# A minibinder at the tryptophan site of a cofactor biosynthesis protein

A helix-borne tryptophan, set among methionines, a phenylalanine and charged side chains, marks this site on the dinitrogenase iron-molybdenum cofactor biosynthesis protein from Euryarchaeota.

Target: MRIGIPVMDKNGYESIIGQHFGRVPYFAIVDMEKKDISFIDNTSEHFGGMGKPPELLRSNDVEIMLCSALGPKAIQLFESYGIEIFVGASGTVRNTMEQWKNGNLREATDANACKEHRH

Starting minibinder, 90 residues: GRRVDLAFRAKRDPERNRYRLQLEVNGEVIAEASVPADPKHLERIRRQVEQFAERVERELKNQGFRPLIRIARRRLRRLRRRLIALNKLN

The predicted pose of the binder on its target:
């Protein structure tokens, strides 16, 4: 299980969470099985290039993203790539991992399918 | 149209070394269960998450949320995988 976290720096578990996944310089990648942390560049920020951070995370085998907030269109996009989203993260990667492990982050989802199907 | 807010929660109870599982629909808890947070009980975790999944499906059907069952199944499979991974690392 690999977890992606938008971050402002590359300082291991003390890396600071970024507020906007599309505007952060890096994603921290936490591998729960190997018990390590690594970083990838967020290529979408600097070049407007792919505009698909979920594809970048998926190509790194990321199944879960932990972030501070995410808009409805972005939630739908990540879900279409099979990436779970948890919101309410703050502080460092370390703090965010503890919040998530304890169930203190809220799962974000597009759960309105039955009510959106009118007619 | 009206939106349905479906939320799964897995809250750690460190005093009892368990996770409390809840399904909320529009802020109301409609199903809940408790599973171990201990790597020695992975078989029990699998069984109890499956029992929780069956309760979730019954409650969604009974309350008229049958179209949400496919979404709920996907999220419950993810939840089970998450709980197993968390317990293997402790």

Nothing here is measured: structures and binding effects alike are computational predictions.

The binder's second helix lies against target Trp100, Phe86, Met1 and Met32. Its first strand meets target Asn102 and Asn104, and its N-terminal loop sits near the target's C-terminal tail. Each design makes replacements in the running best, initially the starting sequence. Residues belong to the binder unless labelled as the target's.

## The N-terminal loop and the face of the second helix

For isoleucine in place of Val4 and lysine in place of Arg81, predicted binding to the target is about steady. In the loop, Ile4 only grazes the target's tail, as valine does. On the helix, Lys81 preserves the positive charge and the salt bridge to target Glu63, and also leans on target Met1. Neither replacement is kept.

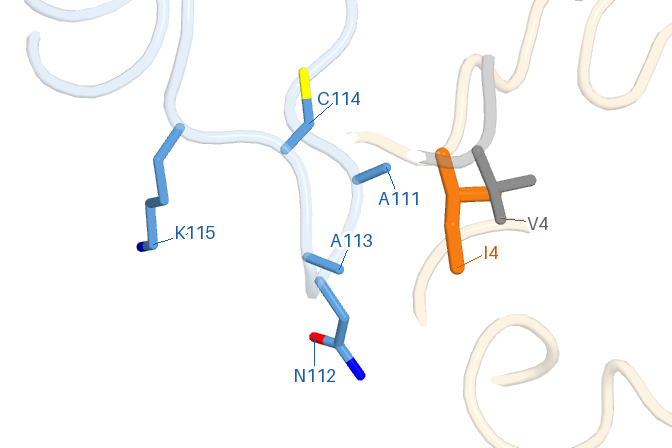
Isoleucine (orange) in place of Val4 (gray), with target Ala111 to Lys115 in blue. Throughout, dashed lines are the polar contacts of just the one model drawn; the description keeps to bonds found in a majority of the models.

As a result of phenylalanine in place of Arg3 and methionine in place of Leu68, modelled affinity is neither clearly gained nor lost. Phe3 rests against target Asn112 just as arginine does, suggesting that this contact needs no charge. Helix residue Leu68 sits against target Cys114, whereas Met68 only brushes it and target Ala111. The starting sequence remains the running best.

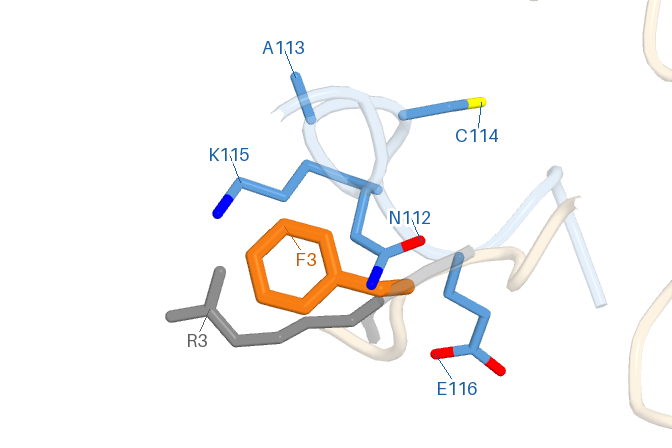
Phenylalanine in place of Arg3, beside target Asn112 to Glu116.

Under glutamine in place of Ala7 and isoleucine in place of Leu86, the predicted affinity of this binder moves sharply upward. On the first strand, Ala7 has no lasting partner, while the longer Gln7 reaches target Arg106. Ile86 keeps leucine's contacts with target Trp100 and Lys101, and neighbouring Ala85 now meets target Met32. Added reach on the strand or a better-seated helix could explain the gain, but their shares cannot be separated. This design becomes the running best.

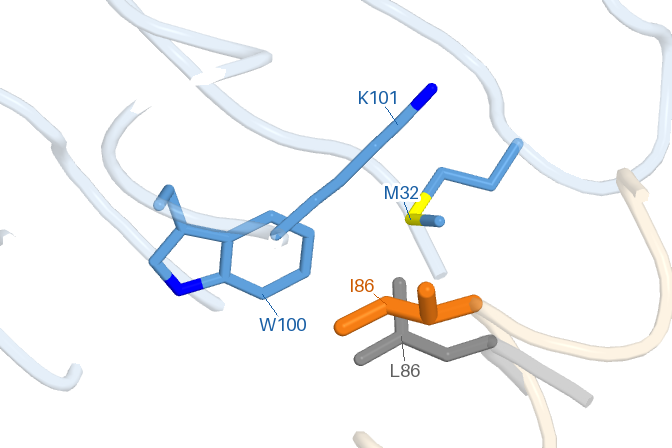
Isoleucine in place of Leu86, with target Met32, Trp100 and Lys101.

Judged against the running best, aspartate in place of Arg3 with alanine in place of Arg81 confers diminished predicted binding. Position 3 trades contact with target Cys114 for a salt bridge to target Arg118. Ala81, short and uncharged, gives up the bridge to target Glu63 and scarcely reaches target Met1. Elsewhere, Arg75 gains a hydrogen bond to target Thr109, while Tyr19 loses its bond to the backbone of target Lys101. The losses appear to outweigh the gains, and the pair is dropped.

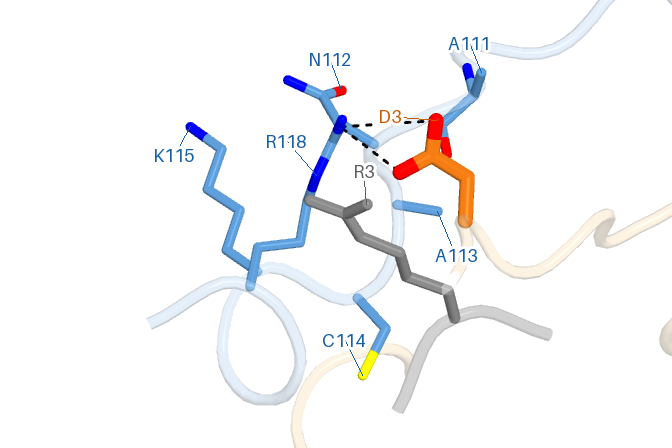
Aspartate in place of Arg3, with target Asn112, Cys114 and Arg118.

For glutamine in place of Arg75 and isoleucine in place of Leu89, computed binding is lower. Neutral Gln75 lies against target Thr109 and hydrogen-bonds to it, but forfeits arginine's salt bridge with target Glu107. At the helix end, Ile89 retains target Met32 but lets go of target Lys35, and Ala85 parts from that methionine. Either the lost charge pair or the looser packing may be responsible. Neither replacement is carried forward.

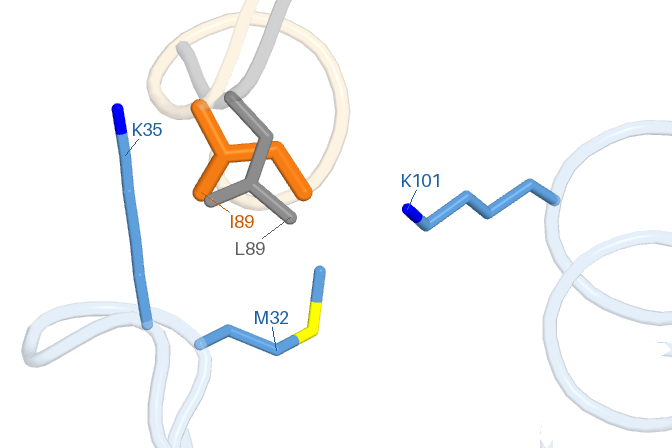
Isoleucine in place of Leu89, with target Met32, Lys35 and Lys101.

## The margins of the interface

As a result of alanine in place of Asn87, affinity toward the target is predicted to rise. Neither side chain at this helix position holds a contact with the target, although distant Gln7 gains a hydrogen bond to the backbone of target Glu107. Alanine favors helices more than asparagine does, so an indirect effect through a steadier helix is plausible. Ala87 joins Gln7 and Ile86 in the running best.

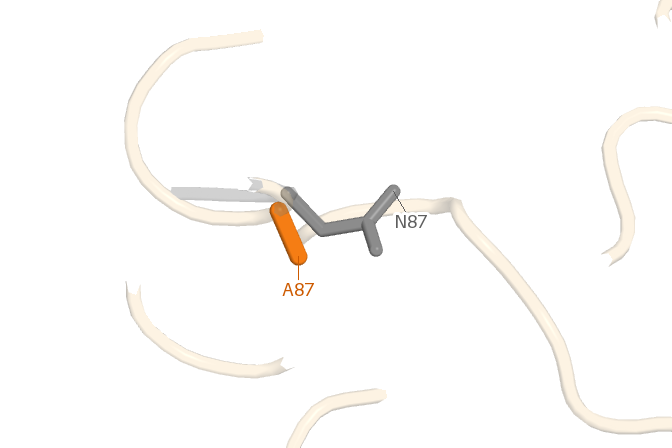
Alanine in place of Asn87, with no target residue near enough to draw.

Under histidine in place of Arg2, modelled affinity hardly moves. Arginine skims target Lys115, and histidine skims target Cys114 to Glu116. Such glancing loop contacts probably contribute little, and Arg2 stays.

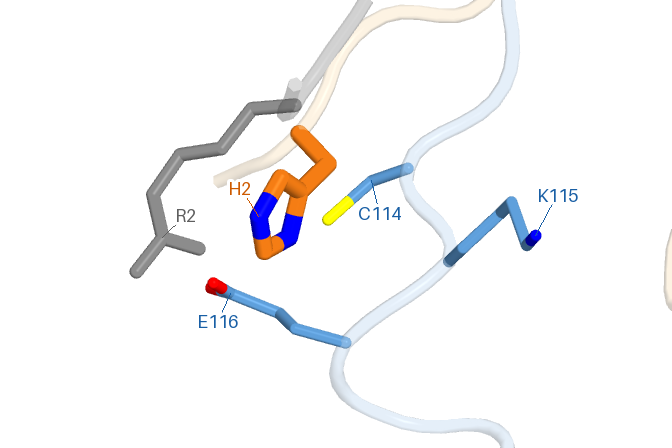
Histidine in place of Arg2, near target Cys114, Lys115 and Glu116.

## The first strand

Judged against the running best, arginine in place of Lys11 with glutamine in place of Arg78 confers weaker predicted binding. Arg11 keeps the hydrogen bond to target Asn104 but loses lysine's fit against target Gly103. On the helix, Gln78 still lies against target Glu84, now without a complementary charge. The broader guanidinium group may suit the target loop less well, or the missing charge may matter. Both replacements are set aside.

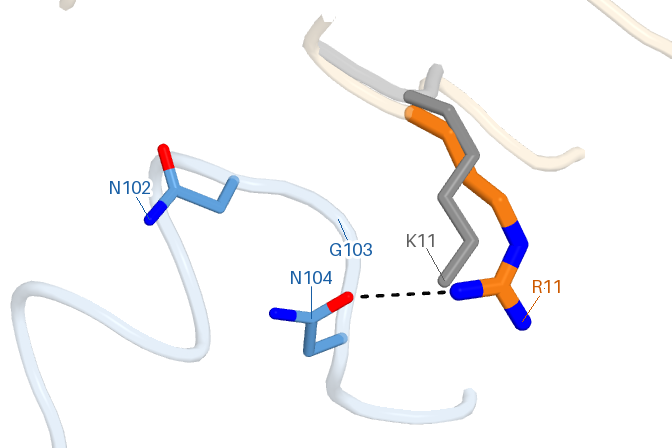
Arginine in place of Lys11, with target Asn102, Gly103 and Asn104.

For isoleucine in place of Ala10 and glutamine in place of Arg66, computed binding is much lower. Position 10 only brushes target Asn102 and Gly103 either way, and helix position 66 has no lasting target partner before or after. Arg78 gains a salt bridge to target Glu79, while Tyr19 loses its hydrogen bond to the backbone of target Lys101. The replaced residues' own contacts do not explain so large a fall, and the running best stands.

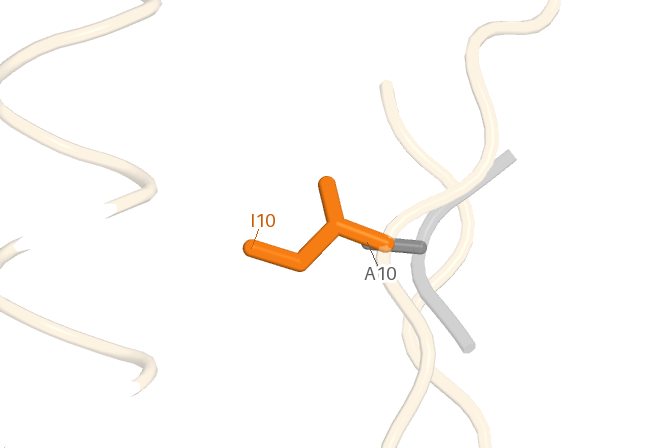
Isoleucine in place of Ala10, with no target residue close enough to show.

## The tryptophan patch

As a result of lysine in place of Arg82, some predicted affinity is lost. Arg82 lies against target Phe86 and Trp100. Lys82 leaves the phenylalanine, touching target Met1 and Trp100 and hydrogen-bonding to the latter's backbone. The binder shifts, and Arg78 gains a salt bridge to target Glu84 and a hydrogen bond to the backbone of target Gly82. Meanwhile Ala85, Ile86 and Leu89 come away from target Met1, Trp100 and Met32, respectively. Since charge is conserved, arginine's reach and flat guanidinium group are probably what suit these aromatic rings. Arg82 is retained.

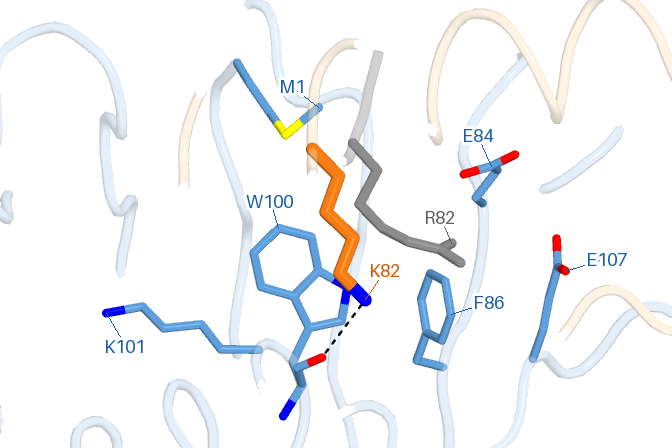
Lysine in place of Arg82, with target Met1, Glu84, Phe86 and Trp100.

Under glutamine in place of Val4 and tyrosine in place of Ile86, modelled affinity moves steeply downward. Gln4, like valine, merely grazes target Ala111. Tyr86 stays against target Trp100 and Lys101 and adds a hydrogen bond to the tryptophan, but Gln7 loses its bond to the backbone of target Glu107. The large ring may seat the helix less well, although this design does not isolate it. Neither replacement is kept.

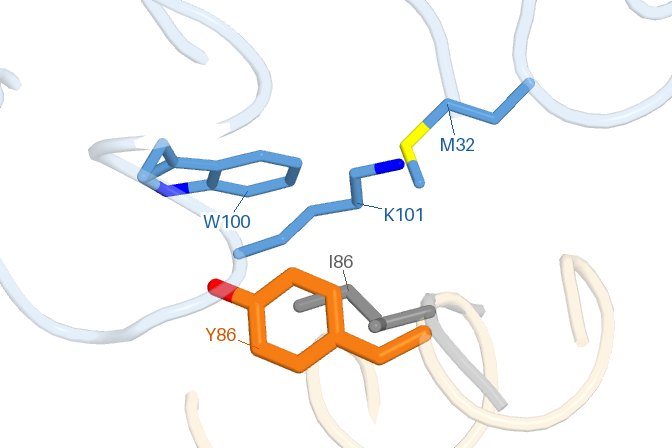
Tyrosine in place of Ile86, with target Met32, Trp100 and Lys101.

## The strand and its flanking loops

Judged against the running best, tyrosine in place of both Gln7 and Lys88 confers greatly diminished predicted binding. Tyr7 still rests on target Arg106 but lacks glutamine's hydrogen bond to the backbone of target Glu107, and the binder changes position. Helix position 88 only skims target Lys35 with either residue. An amide may suit that stretch of backbone better than a rigid ring does, though Tyr88 could share the blame. The pair is dropped.

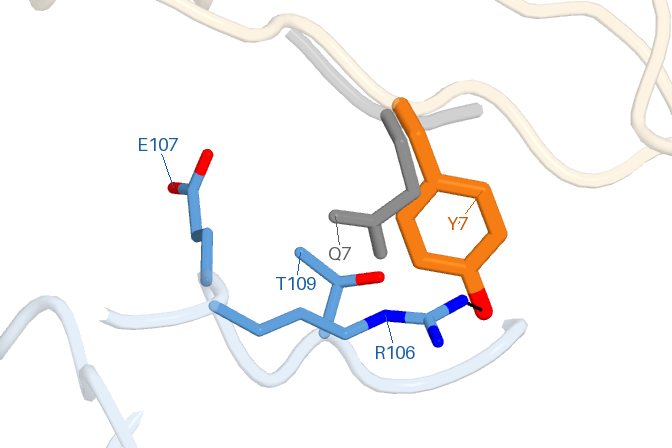
Tyrosine in place of Gln7, with target Arg106, Glu107 and Thr109.

For proline in place of Val4, computed binding is essentially steady. Both residues make only faint contact with target Ala111. The binder resettles, and Gln7 switches its hydrogen bond from the backbone of target Glu107 to target Asn112, perhaps an even exchange. Val4 stays.

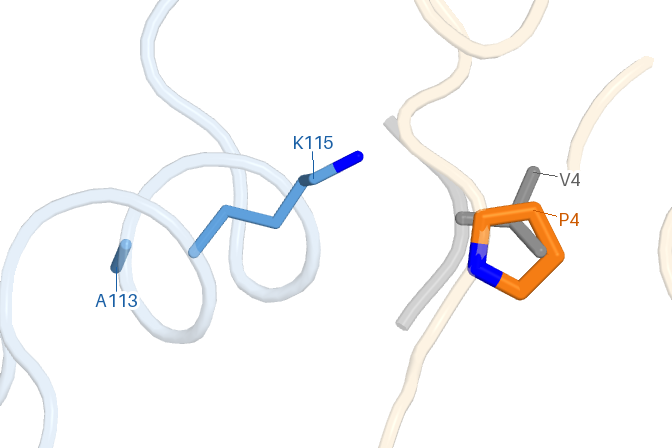
Proline in place of Val4, near target Ala113 and Lys115.

As a result of phenylalanine in place of Lys11 and valine in place of Asn62, much predicted affinity is lost. Phe11 has no side-chain donor for target Asn104 and also abandons target Gly103. The binder shifts, and the salt bridge from Arg75 to target Glu107 breaks. Position 62, on the first helix, engages the target in neither form. Loss of the lysine is a likely cause, but valine could also disturb the fold. The running best is unchanged.

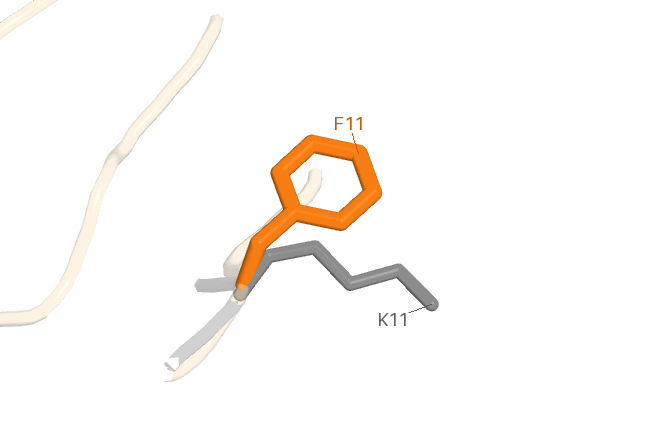
Phenylalanine in place of Lys11, with the earlier binder overlaid on the new pose and no target residue near enough to draw.

Under isoleucine in place of Val4 and tyrosine in place of Arg12, modelled affinity does not appreciably move. Where valine grazes target Ala111, Ile4 settles against target His117. Tyr12 reproduces both arginine's packing and its backbone-to-backbone hydrogen bond with target Asn102. That bond uses no side-chain atoms, which may explain the tolerance. Neither replacement is adopted.

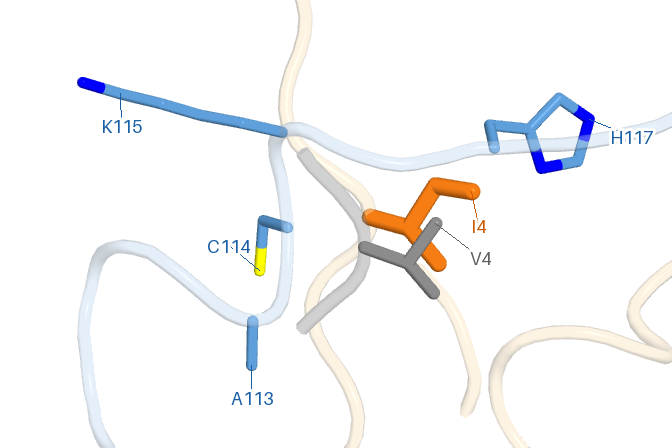
Isoleucine in place of Val4, with target Ala113 to Lys115 and His117.

Judged against the running best, alanine in place of Glu15 confers no real change in predicted binding. This loop position has no persistent target contact with or without its charge, and Glu15 remains.

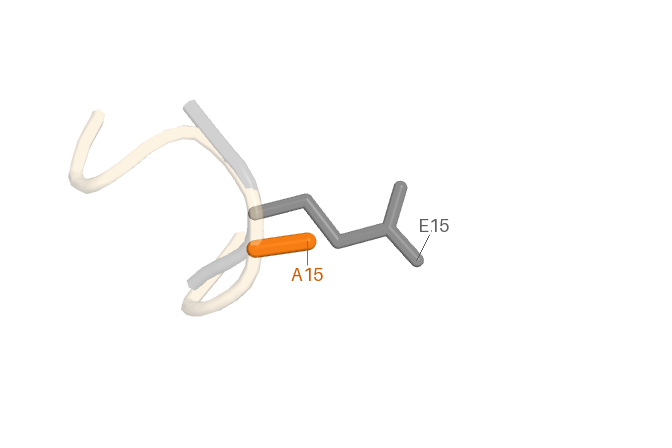
Alanine in place of Glu15, with no target residue within drawing range.

## The target's tail and aromatic rings

For threonine in place of Arg3 and valine in place of Arg82, computed binding is far lower. In the running best, Arg3 hydrogen-bonds to target Asn112, whereas the shorter Thr3 finds no lasting partner. Val82 still touches target Trp100 but, like lysine there, loses target Phe86. This fits a need for arginine's reach, though the loop replacement may contribute. Both are discarded.

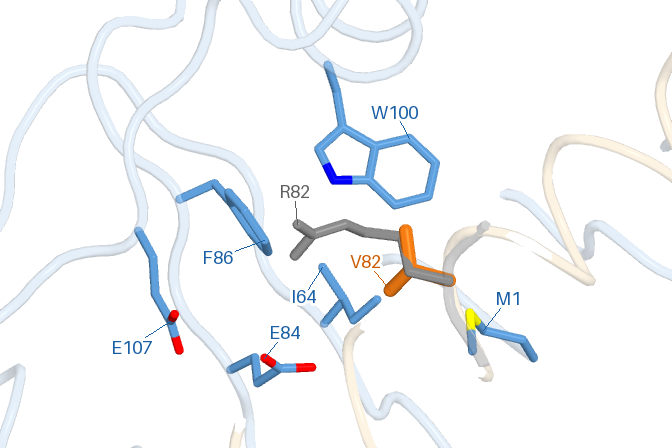
Valine in place of Arg82, with target Met1, Glu84, Phe86 and Trp100.

## What the target wants from a binder

The overall best design carries Gln7, Ile86 and Ala87, and is predicted to bind far better than the start.

Its sequence: GRRVDLQFRAKRDPERNRYRLQLEVNGEVIAEASVPADPKHLERIRRQVEQFAERVERELKNQGFRPLIRIARRRLRRLRRRLIAIAKLN

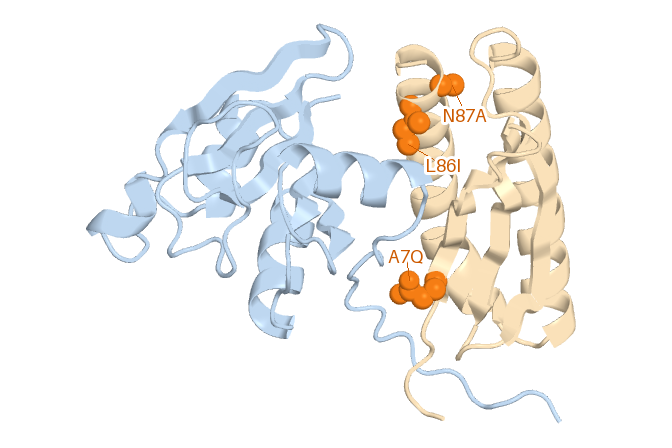
The whole final complex, with the target pale blue, the binder pale orange and side chains that differ from the start as orange spheres.

The predictions favor a helix that lays Arg82 across target Phe86 and Trp100, followed by aliphatic side chains at 85, 86 and 89 against the target's tryptophan, Met1 and Met32. Alanine is preferred to asparagine at 87. Positive residues at 75 and 81 complement target Glu107 and Glu63. On the strand, the favored residues are polar ones with reach: Gln7 for target Arg106 and Glu107, and Lys11 for target Gly103 and Asn104. Tyr19 and the backbone of residue 12 bond to the target's main chain.

Among these preferences, only those at 82 and 87 rest on single replacements. With that caution, the predictions argue against shortening Arg82, neutralizing 75, 78 or 81, enlarging Ala10, or placing aromatic rings at 7, 11 or 86. They show little to gain at loop positions 2, 4 and 15, and favor keeping the helix seated on the tryptophan patch over adding polar bonds at its expense.